Reshaping a minibinder against a Flavobacterium sigma-70 region 2 protein

The starting design is a 64-residue minibinder that lays two helices against a mostly helical face of an RNA polymerase sigma-70 region 2 domain-containing protein from Flavobacterium.

Target sequence: MYFFSENNEQFVKSFSGLSEILVKLKKGDASAYKILFDQYYDILCVYSVRYCDSYDMAQDIVQDIFVDFWNEKRYLKIEDSLGAYLHRAVRNNSVVEM

Starting design: NLPGLSRLERIEIALKEFEKKEKKLEKKIEKLKKKGVSEESPEMQKLIKKIDKAFMEFLNSVVQ

On the binder's first helix, Ile11, Leu15 and Phe18 cover target Ile43, Val46 and Tyr47. Binder Arg7 pairs with target Asp42, binder Glu19 with target Arg50, and binder Glu22 and Glu26 with target Arg91. The second helix runs from binder Asp52, beside target Ala84, His87 and Arg88, to binder Val63, beside target Gln39 and Tyr40.

All structures and effects here come from comparing computed models, with nothing measured. Each variant makes replacements in the binder and is judged against the baseline, the best design so far.

Would the binder be predicted to bind better or worse after R7Q?

Result: Worse. Arg7 forms a salt bridge with target Asp42, hydrogen-bonds to the backbone of target Gln39 and rests against target Ile43. The shorter, neutral glutamine holds none of these, and a new contact between binder Phe18 and target His87 apparently cannot compensate.

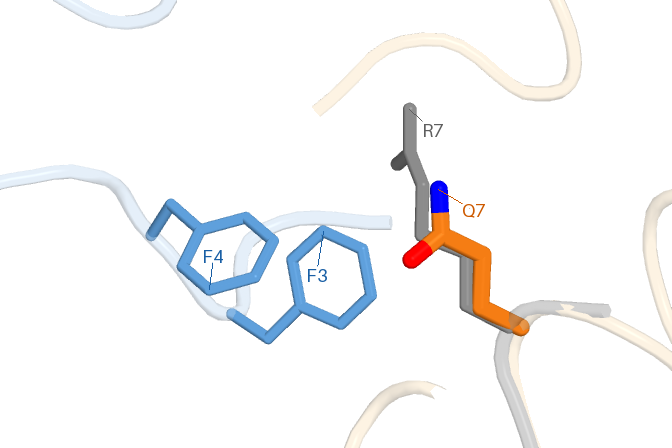
R7Q near target Phe3 and Phe4, with the old binder laid onto the new pose, the old side chain gray, the new one orange and target residues blue. The close-ups each come from a single predicted structure, whose polar contacts are dashed; only those that persist from model to model count as bonds in the text.

True or false: F55S weakens predicted binding.

Result: True, and greatly. Phe55 nestles among target Leu44, Tyr47 and His87, whereas the serine variant cannot be placed reliably on the target. A small polar group probably leaves that hollow unfilled.

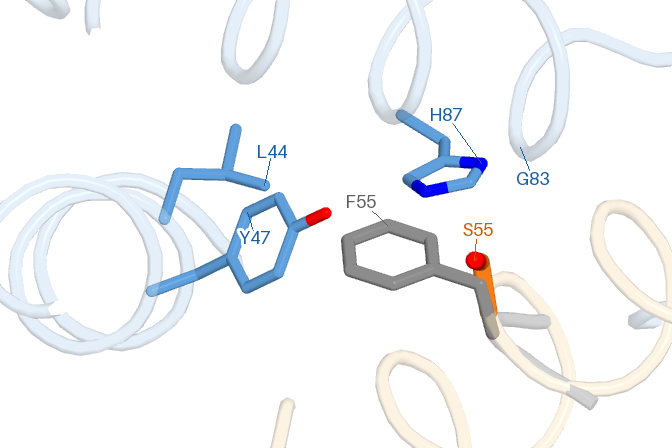
F55S laid onto the earlier pose, with target Leu44, Tyr47, Gly83 and His87.

Is predicted binding lower or higher after I11R?

Result: Much lower. Ile11 lies on target Ile43 and Val46, and with arginine no trustworthy arrangement emerges. A long, charged side chain likely suits this greasy patch poorly.

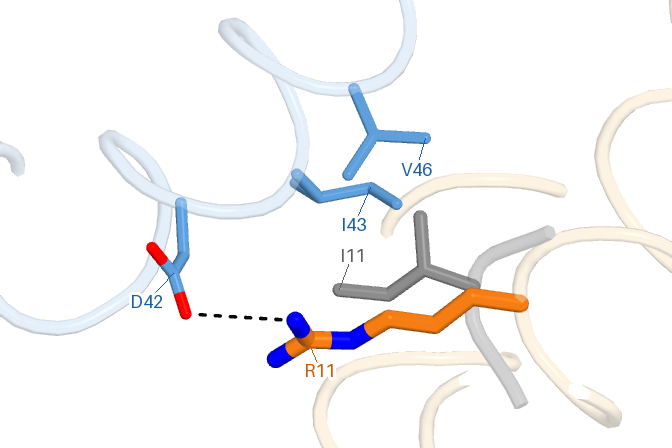
I11R with target Asp42, Ile43 and Val46.

Should we expect better or worse binding after V62I?

Result: Better, by prediction, and V62I enters the baseline. Both side chains touch target Ile43, so the gain may come from isoleucine's extra carbon filling the same contact more snugly.

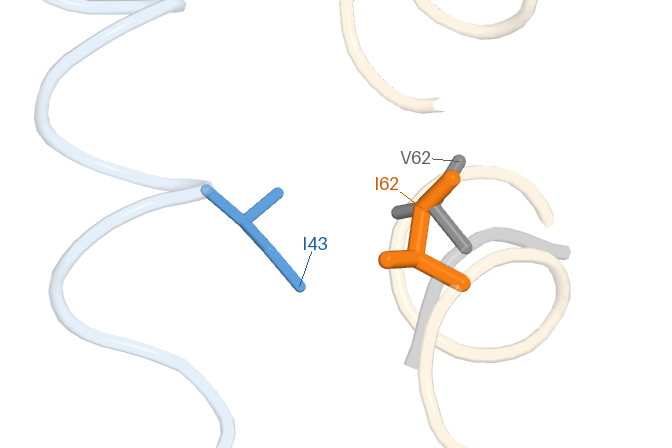
V62I with target Ile43.

True or false: N60K with V63L makes for a weaker binder in the model.

Result: True, far weaker. Asn60 grazes target Tyr40, while lysine finds no lasting partner. Leu63 meets target Gln39 and Tyr40 as valine does. These contacts do not explain the drop, and neither replacement can be singled out.

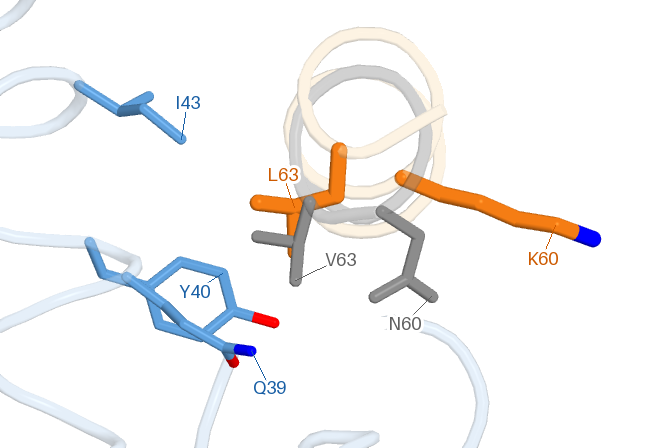
N60K and V63L with target Gln39, Tyr40 and Ile43.

Is computed binding lower or higher after R7K?

Result: Much lower. Lysine keeps the salt bridge to target Asp42 but no longer lies closely against it or bonds to the backbone of target Gln39. Positive charge alone seems insufficient, perhaps because arginine's broad tip can serve both partners at once.

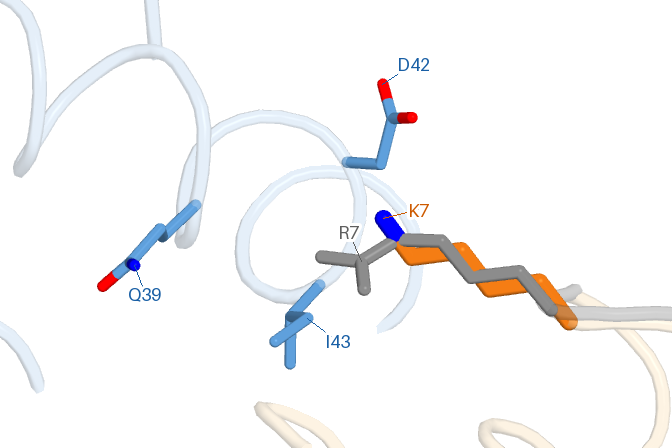
R7K with target Gln39, Asp42 and Ile43.

Would the modelled binder bind better or worse after E19L?

Result: Better, so E19L joins V62I in the baseline. Leucine gives up the salt bridge to target Arg50 but lies against target Tyr47, Arg50 and Tyr51. Binder Glu22 also gains hydrogen bonds to target Tyr47 and His87. Covering aromatic rings may be worth more here than a charge pair.

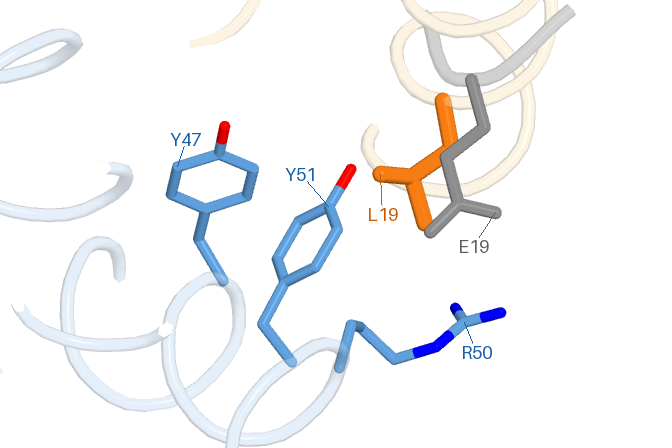
E19L with target Tyr47, Arg50 and Tyr51.

True or false: R7A with I11L weakens expected binding.

Result: True, by a wide margin. Alanine loses Arg7's links to target Gln39 and Asp42, while Leu11 keeps target Val46 but lets go of target Ile43. Either loss could contribute.

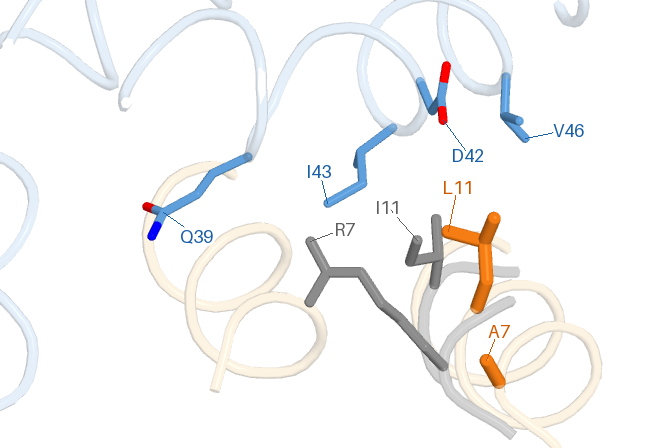
R7A and I11L with target Gln39, Asp42, Ile43 and Val46.

Is predicted affinity lower or higher after R7N with E12G?

Result: Far lower. Asparagine holds neither target Gln39 nor Asp42, and glycine removes Glu12's faint touch on target Val46 and Arg50. Losing arginine fits the earlier declines, though glycine may also loosen the helix.

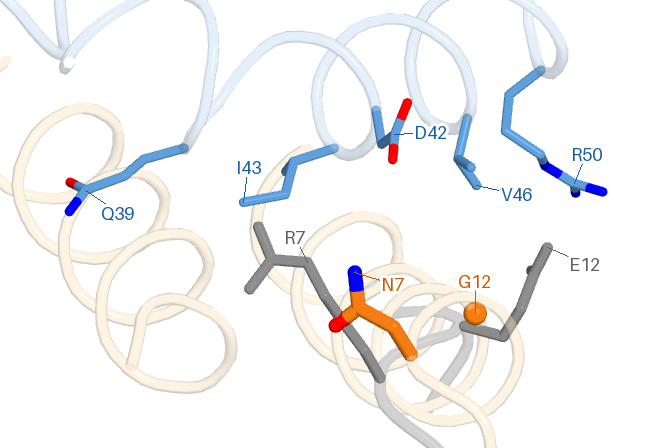
R7N and E12G with target Gln39, Asp42, Val46 and Arg50.

Would predicted binding be better or worse after N60R?

Result: Neither, it should be similar, and the baseline stands. Asn60 only skims target Ser14, Phe15, Leu18 and Tyr40, and arginine settles on nothing. Binder Phe18 loses contact with target His87 at no evident cost.

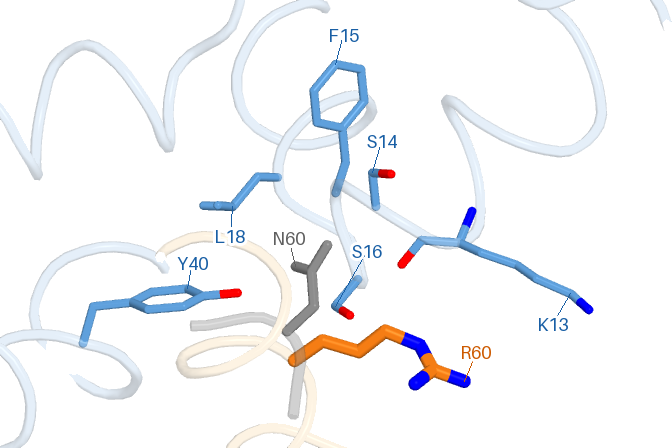
N60R with target Ser14, Phe15, Leu18 and Tyr40.

True or false: K16R with F55M weakens computed binding.

Result: True, sharply. Neither residue at binder position 16 engages the target. Met55 keeps target Tyr47 and His87 but misses target Leu44, and binder Leu19 parts from target Tyr51. The missing ring is the likelier cause, though the replacements are not tested separately.

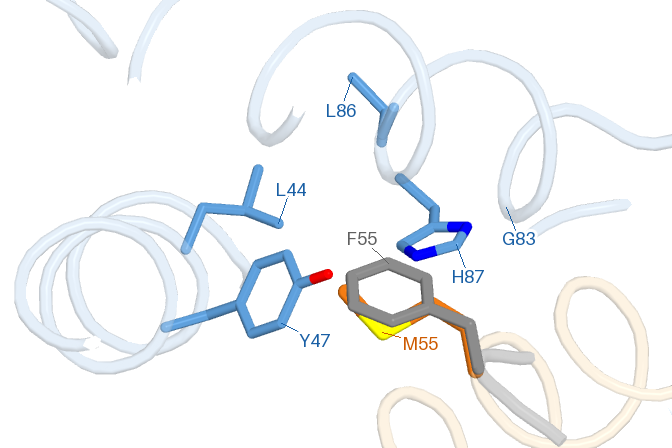
F55M with target Leu44, Tyr47, Leu86 and His87.

Is modelled binding lower or higher after N60Y?

Result: Neither; it is essentially the same, so Asn60 stays. Tyrosine turns a glancing touch on target Ser14 into a firmer one. Binder Ile11 also reaches target Asp42, and binder Met56 reaches target Gly83, showing that added contacts need not bring an advantage.

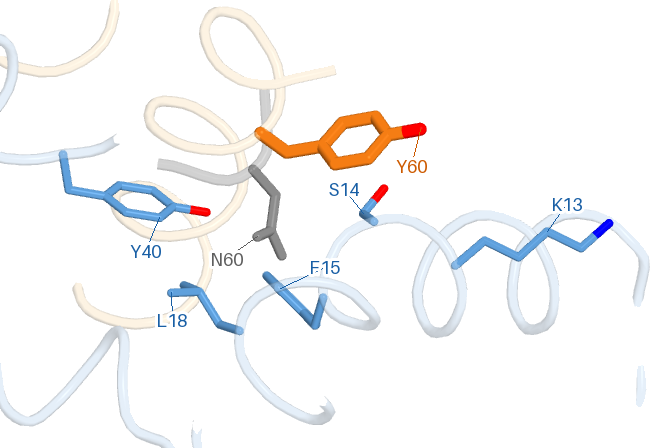
N60Y with target Ser14, Phe15, Leu18 and Tyr40.

Would the binder be expected to bind better or worse after I11H?

Result: Much worse. Histidine retains target Ile43 but loses target Val46. Binder Arg7 also loses its bonds to target Gln39 and Asp42, and binder Leu15 leaves target Arg50. The polar ring seems to unseat this stretch of helix, outweighing new contacts from binder Met56 and Ile62 to target Gly83 and Tyr40, respectively.

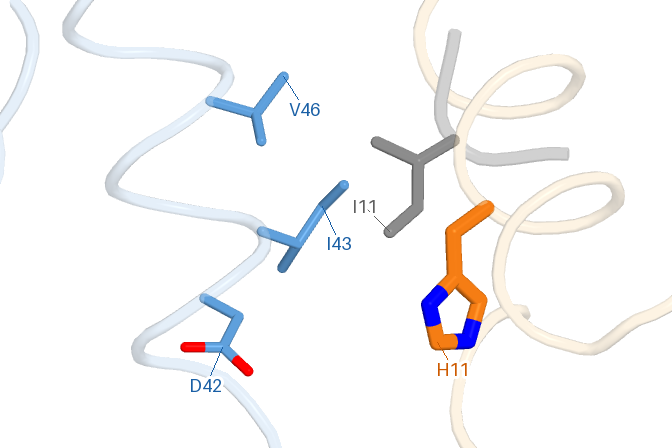
I11H with target Asp42, Ile43 and Val46.

True or false: E22R makes the predicted binding weaker.

Result: True, far weaker. In the baseline, Glu22 hydrogen-bonds to target Tyr47, Tyr51 and His87 and forms a salt bridge with target Arg91. The variant has no dependable placement, plausibly because arginine breaks this network and sets two positive charges together.

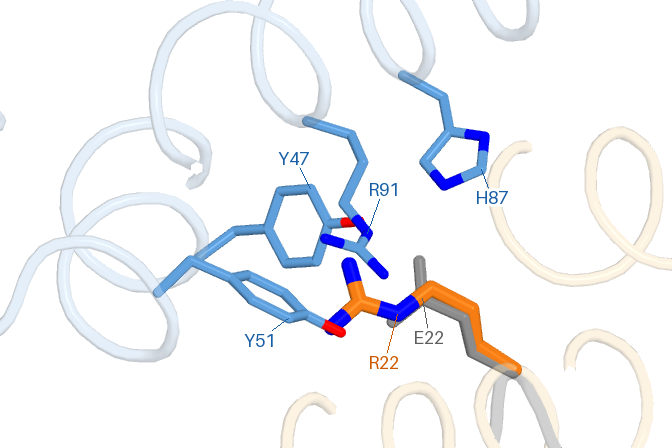
E22R laid onto the earlier pose, with target Tyr47, Tyr51, His87 and Arg91.

Is expected affinity lower or higher after F55H?

Result: Much lower, and the binder's position becomes uncertain. Histidine offers a ring, but probably one too small and polar to replace phenylalanine against target Leu44, Tyr47 and His87.

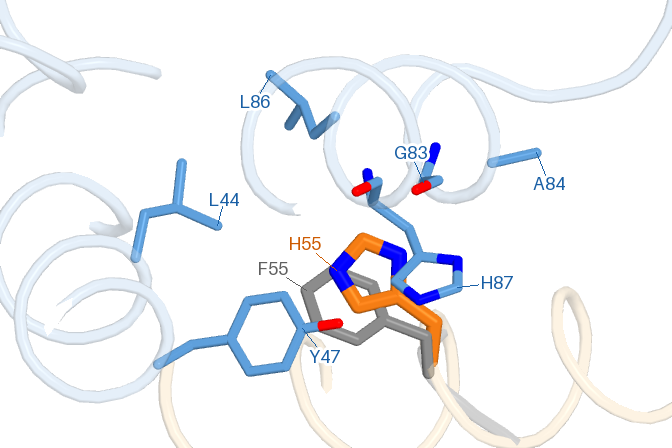
F55H laid onto the earlier pose, with target Leu44, Tyr47, Leu86 and His87.

Would computed binding be better or worse after L8A with F18V?

Result: Far worse. Ala8 loses a light touch on target Val46, and Val18 loses phenylalanine's contacts with target Tyr47 and His87. Binder Leu19 leaves target Tyr47 as binder Phe58 reaches it, and binder Glu22 loses its salt bridge to target Arg91. Phe18 may support its neighbours, but its share of the effect is not isolated.

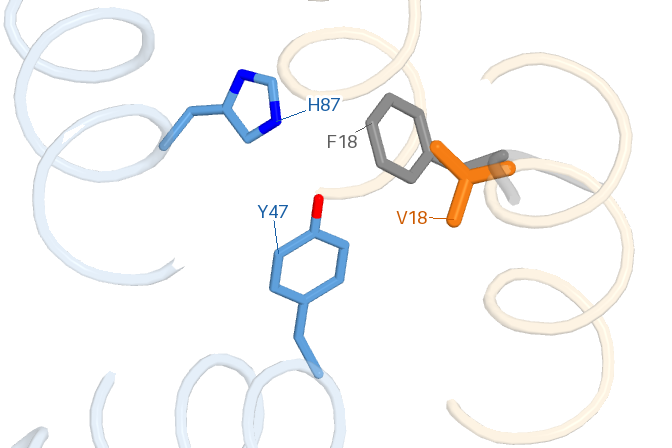
F18V with target Tyr47 and His87.

True or false: F55Y weakens modelled binding.

Result: True, severely, and no convincing complex forms in the prediction. Tyrosine adds only a hydroxyl, suggesting that the space among target Leu44, Tyr47 and His87 lacks either room or a bonding partner for it.

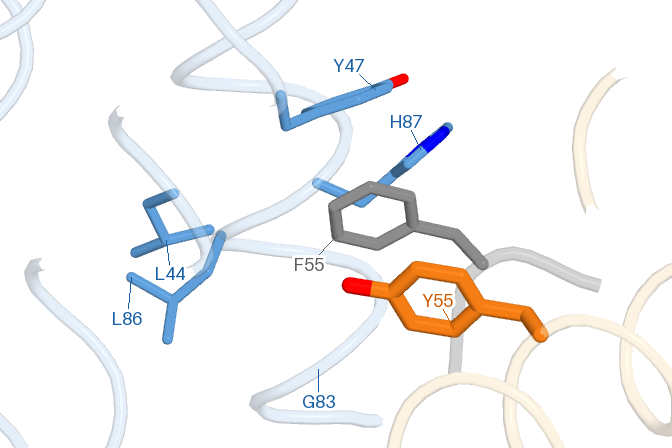
F55Y laid onto the earlier pose, with target Leu44, Tyr47, Leu86 and His87.

Is predicted binding lower or higher after D52Q with M56T?

Result: Higher, and both enter the baseline. Gln52 stays on target Ala84 but gives up aspartate's hydrogen bond to target His87 and salt bridge to target Arg88. Met56 has no stable contact by this stage, while threonine brushes target Leu18, Ser81, Gly83 and Ala84. Binder Phe55 gains target Leu86, although binder Phe18 and Leu19 lose target His87 and Tyr51, respectively. The pair may let Phe55 sit deeper, but neither can be credited alone.

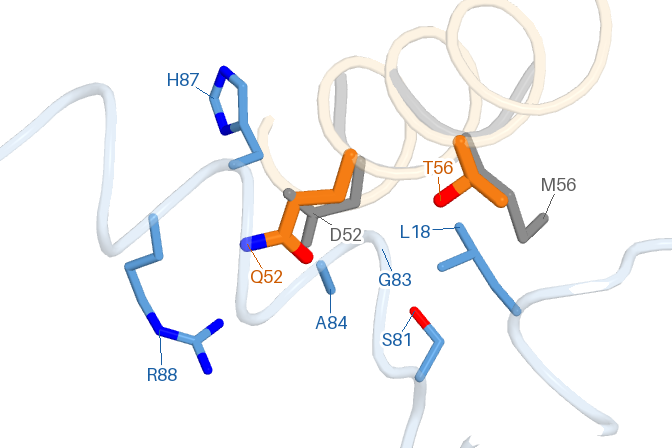
D52Q and M56T with target Leu18, Ser81, Gly83, Ala84, His87 and Arg88.

Should we expect better or worse binding after L19M?

Result: Neither, the prediction is similar, and Leu19 stays. Methionine keeps target Arg50 and trades target Tyr47 for Tyr51, so either nonpolar side chain seems to serve.

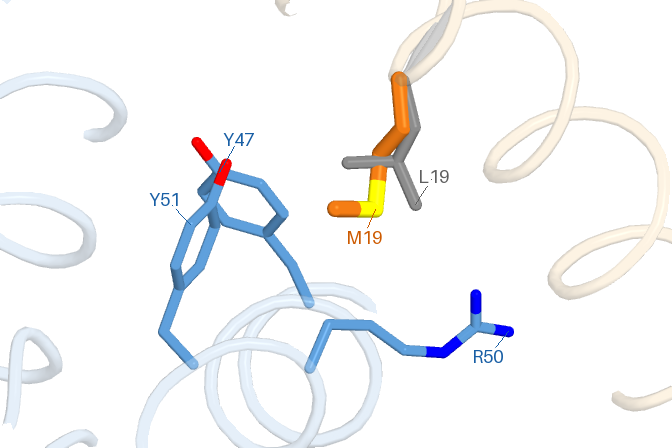
L19M with target Tyr47, Arg50 and Tyr51.

The best design overall carries E19L, D52Q, M56T and V62I. It has a confidently modelled interface and is predicted to bind far better than the start.

Final design: NLPGLSRLERIEIALKEFLKKEKKLEKKIEKLKKKGVSEESPEMQKLIKKIQKAFTEFLNSIVQ

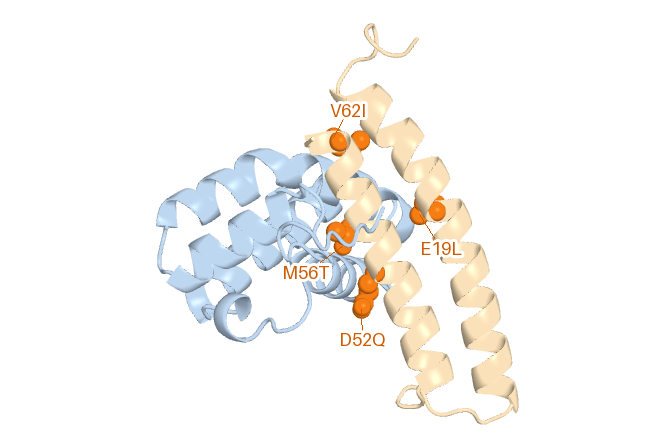
The whole final complex, with the target pale blue, the binder pale orange and the side chains that differ from the start as orange spheres.

What does this target want from a binder? The predictions favor a nonpolar core with specific polar anchors. Binder position 55 needs phenylalanine against target Leu44, Tyr47, Leu86 and His87, and binder position 11 does best with isoleucine over target Ile43 and Val46. The anchors are binder Arg7, joining target Gln39 and Asp42, and binder Glu22, linking target Tyr47, Tyr51, His87 and Arg91. Binder Leu15, Phe18, Phe58, Leu59 and Val63 complete the nonpolar face, though none is tested alone.

Around that core, the predictions favor leucine or methionine at binder position 19, isoleucine at 62, and Gln52 together with Thr56, while position 60 accepts arginine or tyrosine without benefit. They argue against the pairs L8A with F18V and N60K with V63L, and against shortening binder Arg7, reversing the charge at 22, or putting polar side chains at 11 or 55.